Side-chain replacements in a nanobody modelled against a DUF1488 protein

The site on this DUF1488 domain-containing protein from Hyphomicrobiales posed a problem of mixed chemistry. Its strands and adjoining loops placed acidic, basic and aromatic side chains close together, so a binder had to cover nonpolar surface while leaving the charged groups with either partners or access to water. The structures, and all effects on binding described here, came from computational prediction and were not measured at the bench.

The target sequence was: MMAISFPNTSRSYDPLKRCVRFWGYDSTFEISFYLAEDALQKFSPQPQMDEAVSLSVFDGNRKRIERAAHAAYERQRRSFYMLSKADF

The starting nanobody, of 120 residues, was: EVQLVESGGGLVQAGGSLRLSCAASGFTLSTAYTTWYRQAPGKEREWVAAIDRRGGTTYADSVKGRFTISRDNSKNTVYLQMNSLKPEDTAVYYCNVDRRIGPGEYDDYWGQGTQVTVSS

Predicted structure:
């Protein structure tokens, strides 16, 4: 069993930060993750990354994104992470 | 009412240093995620650094080793120490606070920004 899990399948787009938020849990502790637009562009290059496109790309790559989030958490335990294209 | 006030910006020569402050009222910063963003003219707002509720810090690659984010809980203030400043650091710097109000629910607050100008 992994140290961090992702039972909450919610995610949201933040247009000003240009990222998709999602959450992991280490026991009862909520860990915040942001997935930056450059990672979304790496998964599926698009001329525009509006909310609908960003969430669709996120949903199609969720397992890959969660593996990267797990790896980041194992490297250094924090409660907040910004994941970028460099993390994939 | 939650308010965030940035200060400490100004004009500085390349290689110089500035310390930005983000003073909060209406809530306790140690219960929230605090992030510095910056926006240069004609560009999108860019993430710079963050400090989490437990004091863990993260930095954008472009500022690692030069910028340090910290928090003084007694003053309810987050700081951004900016060293070895470059002209490309010229931007309006914004304090952002992300307060958890429930599972997956957050209130998001922004300050008005403070201008940093780095001359060559």
């Amino acid at each position: 069993m992994m140290a961090i899990s992702f039972p909450n399948t919610s995610r949201s787009y933040d247009p000003l930060k240009r990222c998709v938020r999602f959450w992991g849990y280490d026991s009862t502790f909520e860990i915040s993750f942001y997935l930056a637009e450059d990672a979304l562009q790496k998964f599926s290059p698009q001329p525009q990354m509006d909310e609908a496109v960003s969430l669709s790309v996120f949903d199609g790559n969720r397992k890959r994104i969660e593996r990267a989030a797990h790896a980041a958490y194992e490297r250094q335990r924090r409660s907040f992470y910004m994941l970028s294209k460099a993390d994939f | 009412e939650v308010q965030l006030v940035e200060s400490g910006g100004g004009l500085v020569q390349a290689g110089g240093s500035l310390r930005l402050s983000c003073a909060a009222s209406g809530f306790t910063l140690s219960t929230a995620y605090t992030t510095w963003y910056r926006q240069a003219p004609g560009k999108e707002r860019e993430w710079v650094a963050a400090i989490d509720r437990r004091g863990g810090t993260t930095y954008a690659d472009s500022v690692k080793g030069r910028f340090t984010i910290s928090r003084d809980n007694s003053k309810n203030t987050v700081y951004l120490q900016m060293n070895s400043l470059k002209p490309e650091d010229t931007a309006v710097y914004y304090c952002n606070v992300d307060r958890r109000i429930g599972p997956g629910e957050y209130d998001d607050y922004w300050g008005q920004g403070t201008q940093v100008t780095v001359s060559s």

Residues were numbered sequentially along each chain, not by an antibody convention. Initially, the binder's CDR3 loop faced target K17, R21, W23 and E30, its CDR2 loop lay against target R78, S79 and F80, and its framework touched target L16, K17, R18 and M82. At each step a script made replacements in the best design so far, and the variant was compared with that design.

Step 1 combined T57->A, N96->L and P103->G, and computed binding went down sharply. Binder T57 in CDR2 had made a backbone hydrogen bond to target R78; in CDR3, N96 had hydrogen-bonded to target K17 and P103 had grazed target E30. Leucine cannot replace the polar contact of asparagine, and glycine may have loosened the loop. However, the variant could not be placed reliably on the target, so the cause remained open. The starting design was retained.

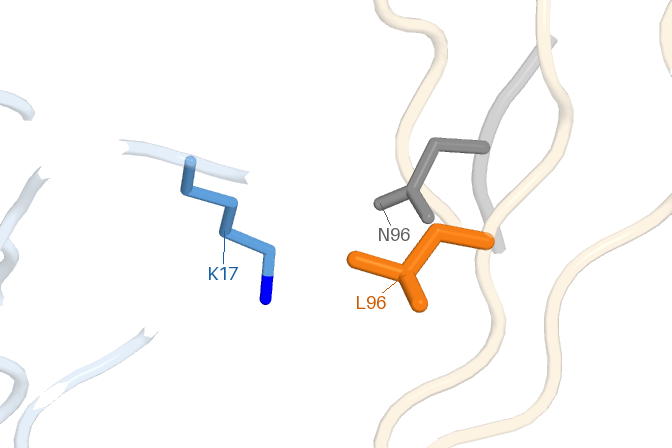
N96->L beside target K17, with the old side chain gray, the new one orange and target residues blue, as in all close-ups. These views use one predicted model apiece and draw its polar contacts as dashes; only those that persist from model to model count as bonds in the text.

With T35->D, Y106->V and D108->Y in step 2, computed binding also went far down. In CDR3, Y106 had rested on target R21 and W23 and hydrogen-bonded to E30 and S32, while D108 had formed a salt bridge with target K17 despite lying near acidic D14. T35 in CDR1 had only brushed target F80. No dependable bound structure emerged. Removing both the aromatic ring and the acid from CDR3 was a plausible cause, and the variant was discarded.

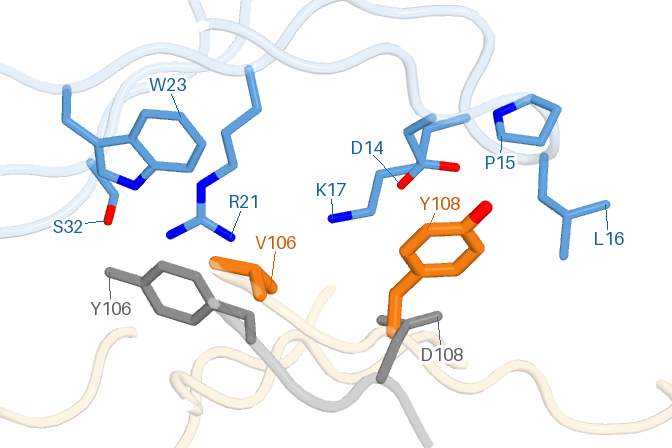
Y106->V and D108->Y with target D14, P15, L16, K17, R21, W23 and S32.

Step 3 made T57->I alone and left computed binding essentially unchanged. The backbone hydrogen bond to target R78 gave way to a marginal contact, apparently at little net cost. The starting design remained the best design so far.

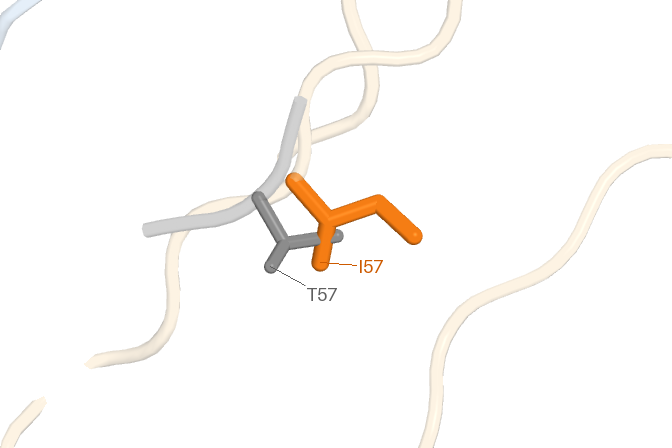
T57->I, with no target residue near enough to be drawn.

At step 4, T58->L made computed binding go up. This CDR2 position lay against target R78 both before and after. Leucine is larger and less polar than threonine and may have covered the arginine's aliphatic stem better. L58 was carried forward.

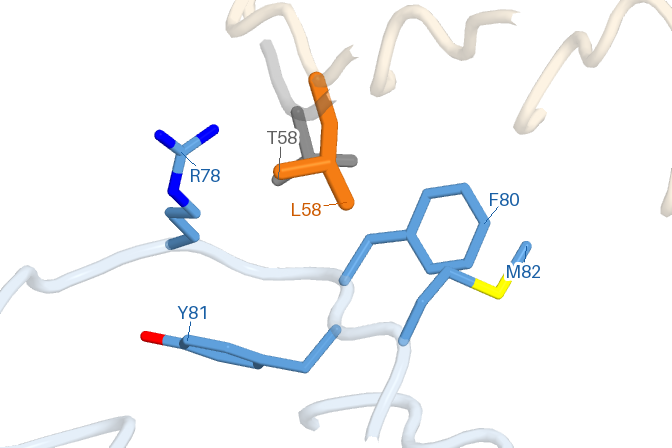
T58->L with target R78, F80, Y81 and M82.

Step 5 paired D52->P with D98->R; computed binding went down. D52 in CDR2 had hydrogen-bonded to target S79, and D98 in CDR3 had formed salt bridges with target K17 and R21 and a hydrogen bond to Y34. The binder adopted a different orientation, with P52 against target Y25 and R98 against target T28 and F29. An arginine was probably unwelcome between the basic residues, although proline also removed a hydrogen-bonding side chain. Neither was kept.

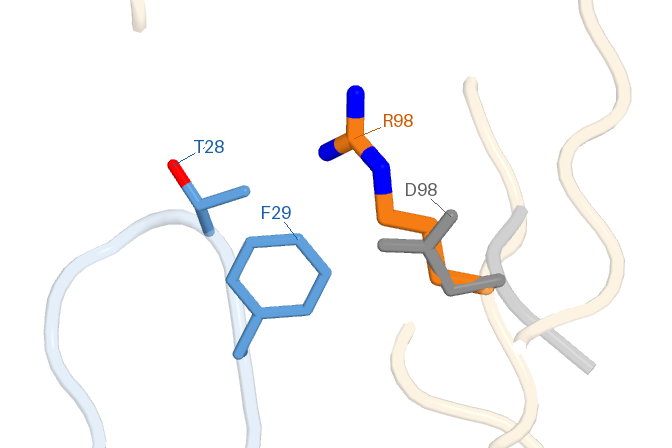
D98->R with target T28 and F29, the old binder being superimposed on the new pose.

Following T57->D and R100->D in step 6, computed binding went down. D57 preserved the backbone bond to target R78. In CDR3, D100 gained a salt bridge with target R21 and a hydrogen bond to S32, but it now placed a negative charge near target E30, the former salt-bridge partner of R100. Binder Y106 also lost its bond to E30. Disruption around this glutamate may have outweighed the gains, and the pair was dropped.

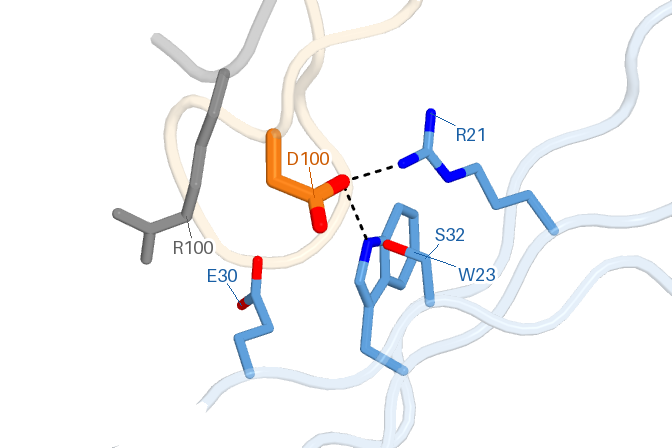
R100->D with target R21, W23, E30 and S32.

Step 7 introduced Y33->N and D52->E, and computed binding went up. In CDR1, the smaller N33 still touched target F80 but gave up the tyrosine's contact with S32 and its bond to the S79 backbone. E52 hydrogen-bonded to both the side chain and backbone of target S79 and lay against R78. The longer acid seemed to take over part of the tyrosine's role, though the effects were not separated. Both entered the best design so far.

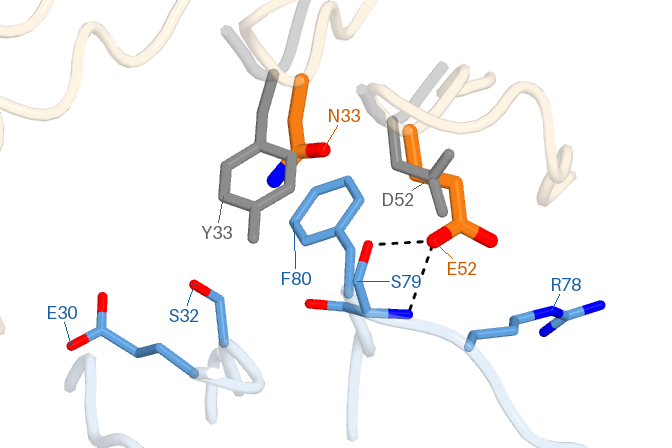
Y33->N and D52->E with target E30, S32, R78, S79 and F80.

For T35->D with G104->R, in step 8, computed binding went down. D35 formed a salt bridge with target K17, whereas the backbone hydrogen bond from G104 in CDR3 to target E30 disappeared and R104 found no lasting partner. The binder shifted, separating its E44 from target R18 and its E52 from target R78. Glycine may have allowed a backbone shape needed near E30, or D35 may have pulled the binder out of position. Both replacements were set aside.

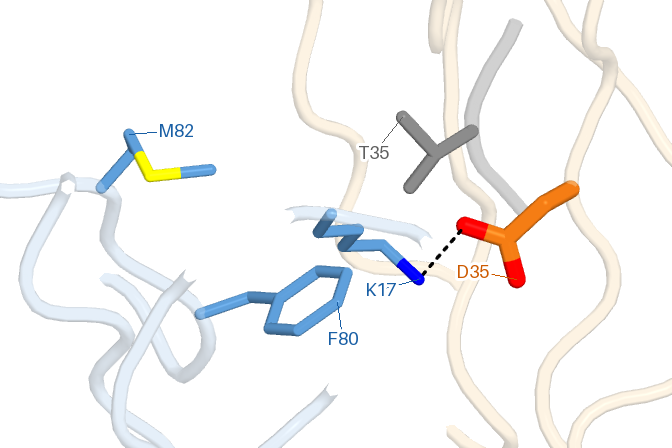
T35->D with target K17, F80 and M82.

In step 9, R54->Y and D98->E sent computed binding up. Position 54 in CDR2 made only glancing contacts with either side chain. E98 retained the salt bridges with target K17 and R21 and the hydrogen bond to Y34, and now also packed against that tyrosine, while binder N33 gained a bond to target S79. The extra methylene plausibly improved the fit enough to offset a closer approach to acidic target D14. Both replacements were retained.

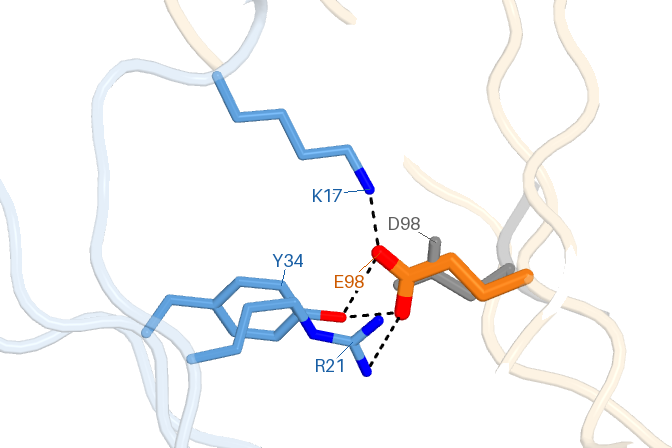
D98->E with target K17, R21 and Y34.

Step 10 brought Y54->R, G56->D and R99->I, and computed binding went up again. The restored R54 hydrogen-bonded to the backbone of target E30. In CDR2, where G56 had made no persistent contact, D56 lay against target R78 and F80 and hydrogen-bonded to S79. Position 99 in CDR3 had no stable partner before or after. Binder N33 lost its contacts with target S79 and F80, and the framework resettled around target K17. The new CDR2 contacts offered a possible explanation, but no replacement was isolated. All three were carried forward.

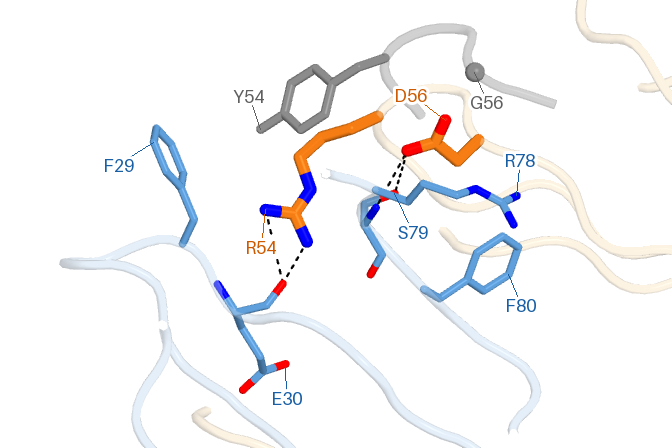
G56->D and Y54->R with target F29, E30, R78, S79 and F80.

When step 11 applied L58->D and Y106->M, computed binding went down steeply. L58 had by then been lying against target Y34, F80 and Y81; D58 exchanged these contacts for a salt bridge with target R78. M106 scarcely reached target R21 and W23 and lacked the hydroxyl that had bonded to E30, and the binder moved on the surface. Lost packing at both positions probably contributed. The best design so far was unchanged.

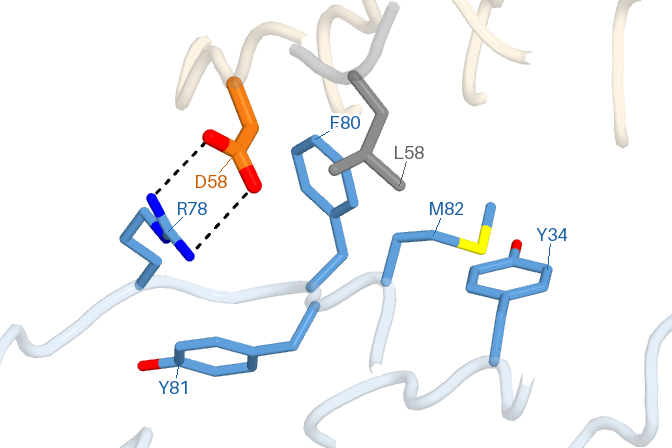
L58->D with target Y34, R78, F80, Y81 and M82.

Step 12, A50->I with P103->Q, held computed binding about level. I50 in CDR2 kept the contact with target F80 and added one with K17, while Q103 settled against target Y25, which proline had only skimmed. Meanwhile, binder E52, D56 and L58 lost packing against target S79, R78 and Y81, respectively. Gains and losses may have cancelled, and the pair was not adopted.

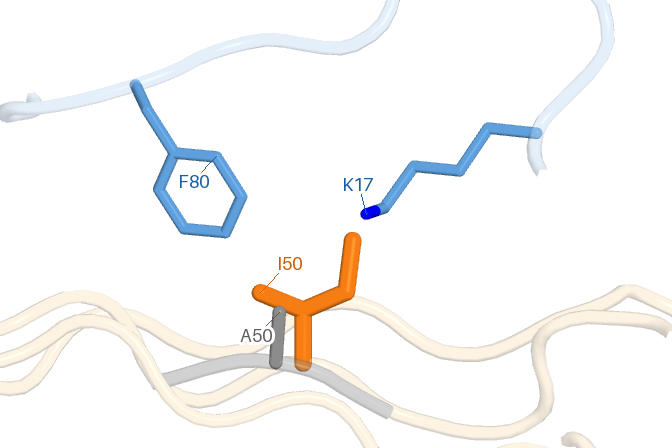
A50->I with target K17 and F80.

The replacement D56->L in step 13 made no appreciable difference to computed binding. Leucine stayed against target R78 but lost the aspartate's bonds to S79 and its contact with F80. Binder N33 re-engaged those same target residues, which suggested that it could compensate. D56 stayed in place.

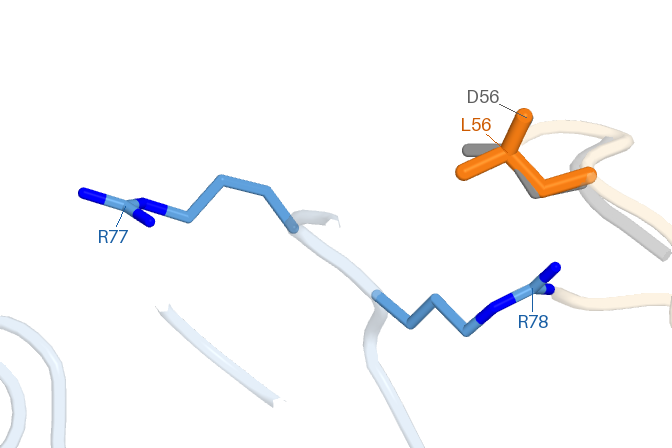
D56->L with target R77 and R78, the old binder being superimposed on the new pose.

Step 14 repeated T57->I, and this time computed binding went up. Unlike in step 3, the backbone hydrogen bond to target R78 survived. Elsewhere, binder E44 regained target R18 and N96 regained its bond to target K17, while binder Y37 and W47 gave up some contacts around target L16 and K17. The isoleucine side chain itself gained no contact that explained the result, so its benefit seemed to depend on the altered neighbours. I57 joined the best design so far.

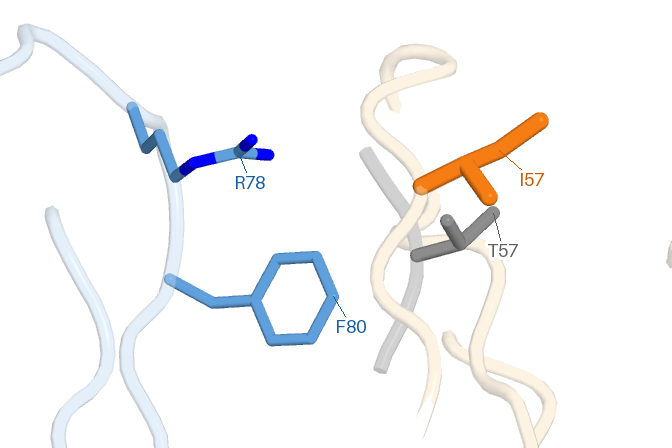
T57->I with target R78 and F80.

With L58->E and R100->K at step 15, computed binding went down. K100 maintained the salt bridge with target E30. E58 formed one with target R78 and still touched F80, but lost the contact that leucine had by then made with M82. Binder D56 also gained a bond to target S79. The new polar contacts apparently did not repay the lost nonpolar cover, although lysine may have shared the cost. Neither replacement was kept.

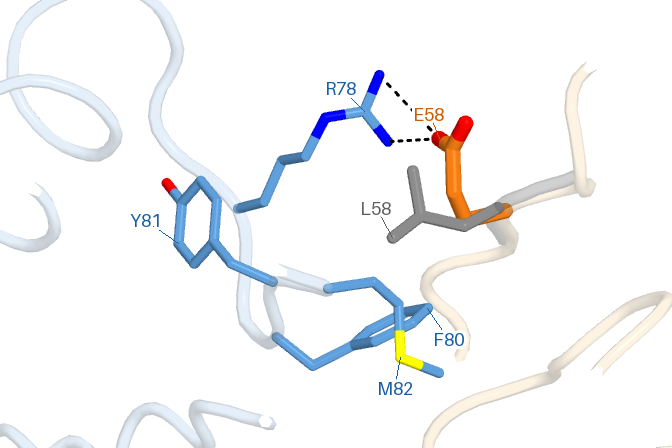
L58->E with target R78, F80, Y81 and M82.

Step 16 made L58->W, and computed binding went down. Tryptophan touched target F80 and M82 just as leucine had, so the contacts did not account for the loss. The large, rigid ring may simply have fitted less well. Leucine was retained.

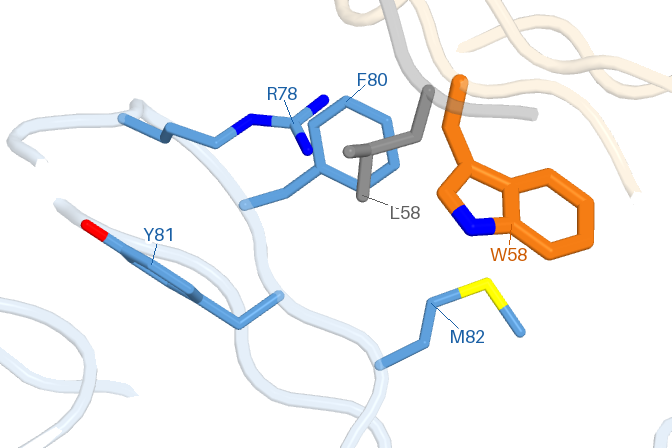
L58->W with target R78, F80, Y81 and M82.

After P103->N in step 17, computed binding stayed much the same. Both side chains only brushed target N8, Y25 and E30, consistent with a tolerant position at the rim of the interface. Proline was left in place.

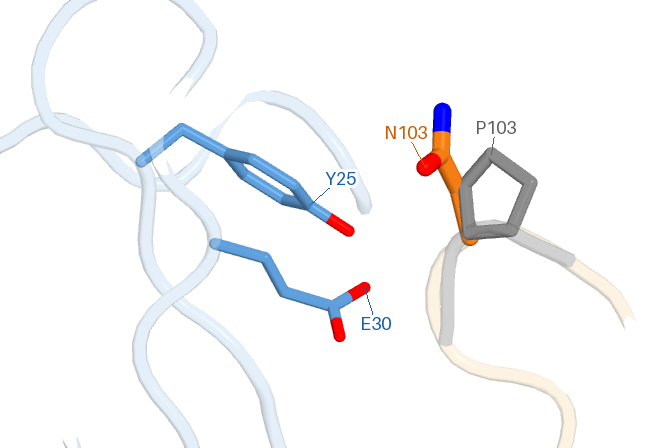
P103->N with target Y25 and E30.

Step 18 combined D56->S and L58->T, and computed binding went down by a large margin. S56 lost the aspartate's salt bridge with target R78 and its bond to the S79 backbone. T58 hydrogen-bonded to target R78 and touched F80, but no longer reached M82, and binder I57 lost its backbone bond to R78. Since D56 had been replaceable in step 13, shortening both side chains together may have left this part of CDR2 poorly supported. The variant was discarded.

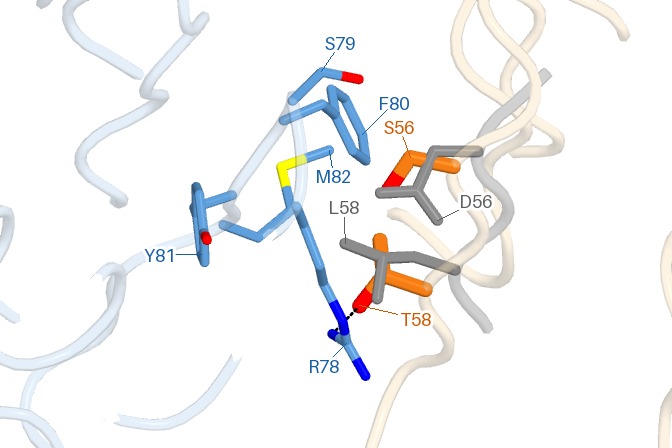
D56->S and L58->T with target R78, S79, F80, Y81 and M82.

The best design overall was that of step 14, carrying Y33->N, D52->E, G56->D, T57->I, T58->L, D98->E and R99->I. Its interface was predicted with confidence, and its computed binding was far above that of the start.

Its sequence was: EVQLVESGGGLVQAGGSLRLSCAASGFTLSTANTTWYRQAPGKEREWVAAIERRGDILYADSVKGRFTISRDNSKNTVYLQMNSLKPEDTAVYYCNVEIRIGPGEYDDYWGQGTQVTVSS

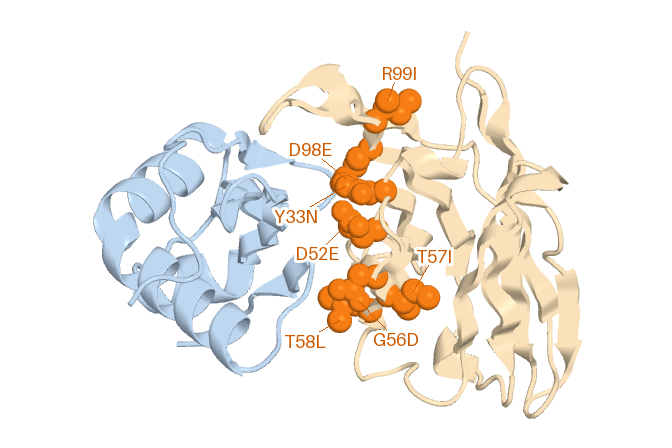
The whole final complex, with the target pale blue, the binder pale orange and side chains differing from the start as orange spheres.

Against target K17 and R21, the predictions favored acidic binder side chains, E98 and D108, alongside polar N96. Near target E30 they favored basic R100, the backbone of G104 and the hydroxyl of Y106, whose ring covered target R21 and W23. These preferences were inferred from combined replacements. Along target R78 to M82, the favored design used E52 and D56 for polar contacts, the backbone of I57 to hold R78, and a medium-sized aliphatic side chain, L58, to cover F80 and M82. Binder framework residues Y37, E44, W47 and W110 completed the interface but were never varied.

The predictions disfavored tryptophan at binder position 58, as well as combinations that put a polar residue there, reversed the charge at 98 or 100, removed the ring at 106, or introduced aspartate at 35 or arginine at 104. Positions 50, 56 and 103 tolerated some change. A new salt bridge was not enough to raise computed binding when established packing or hydrogen bonds were lost with it.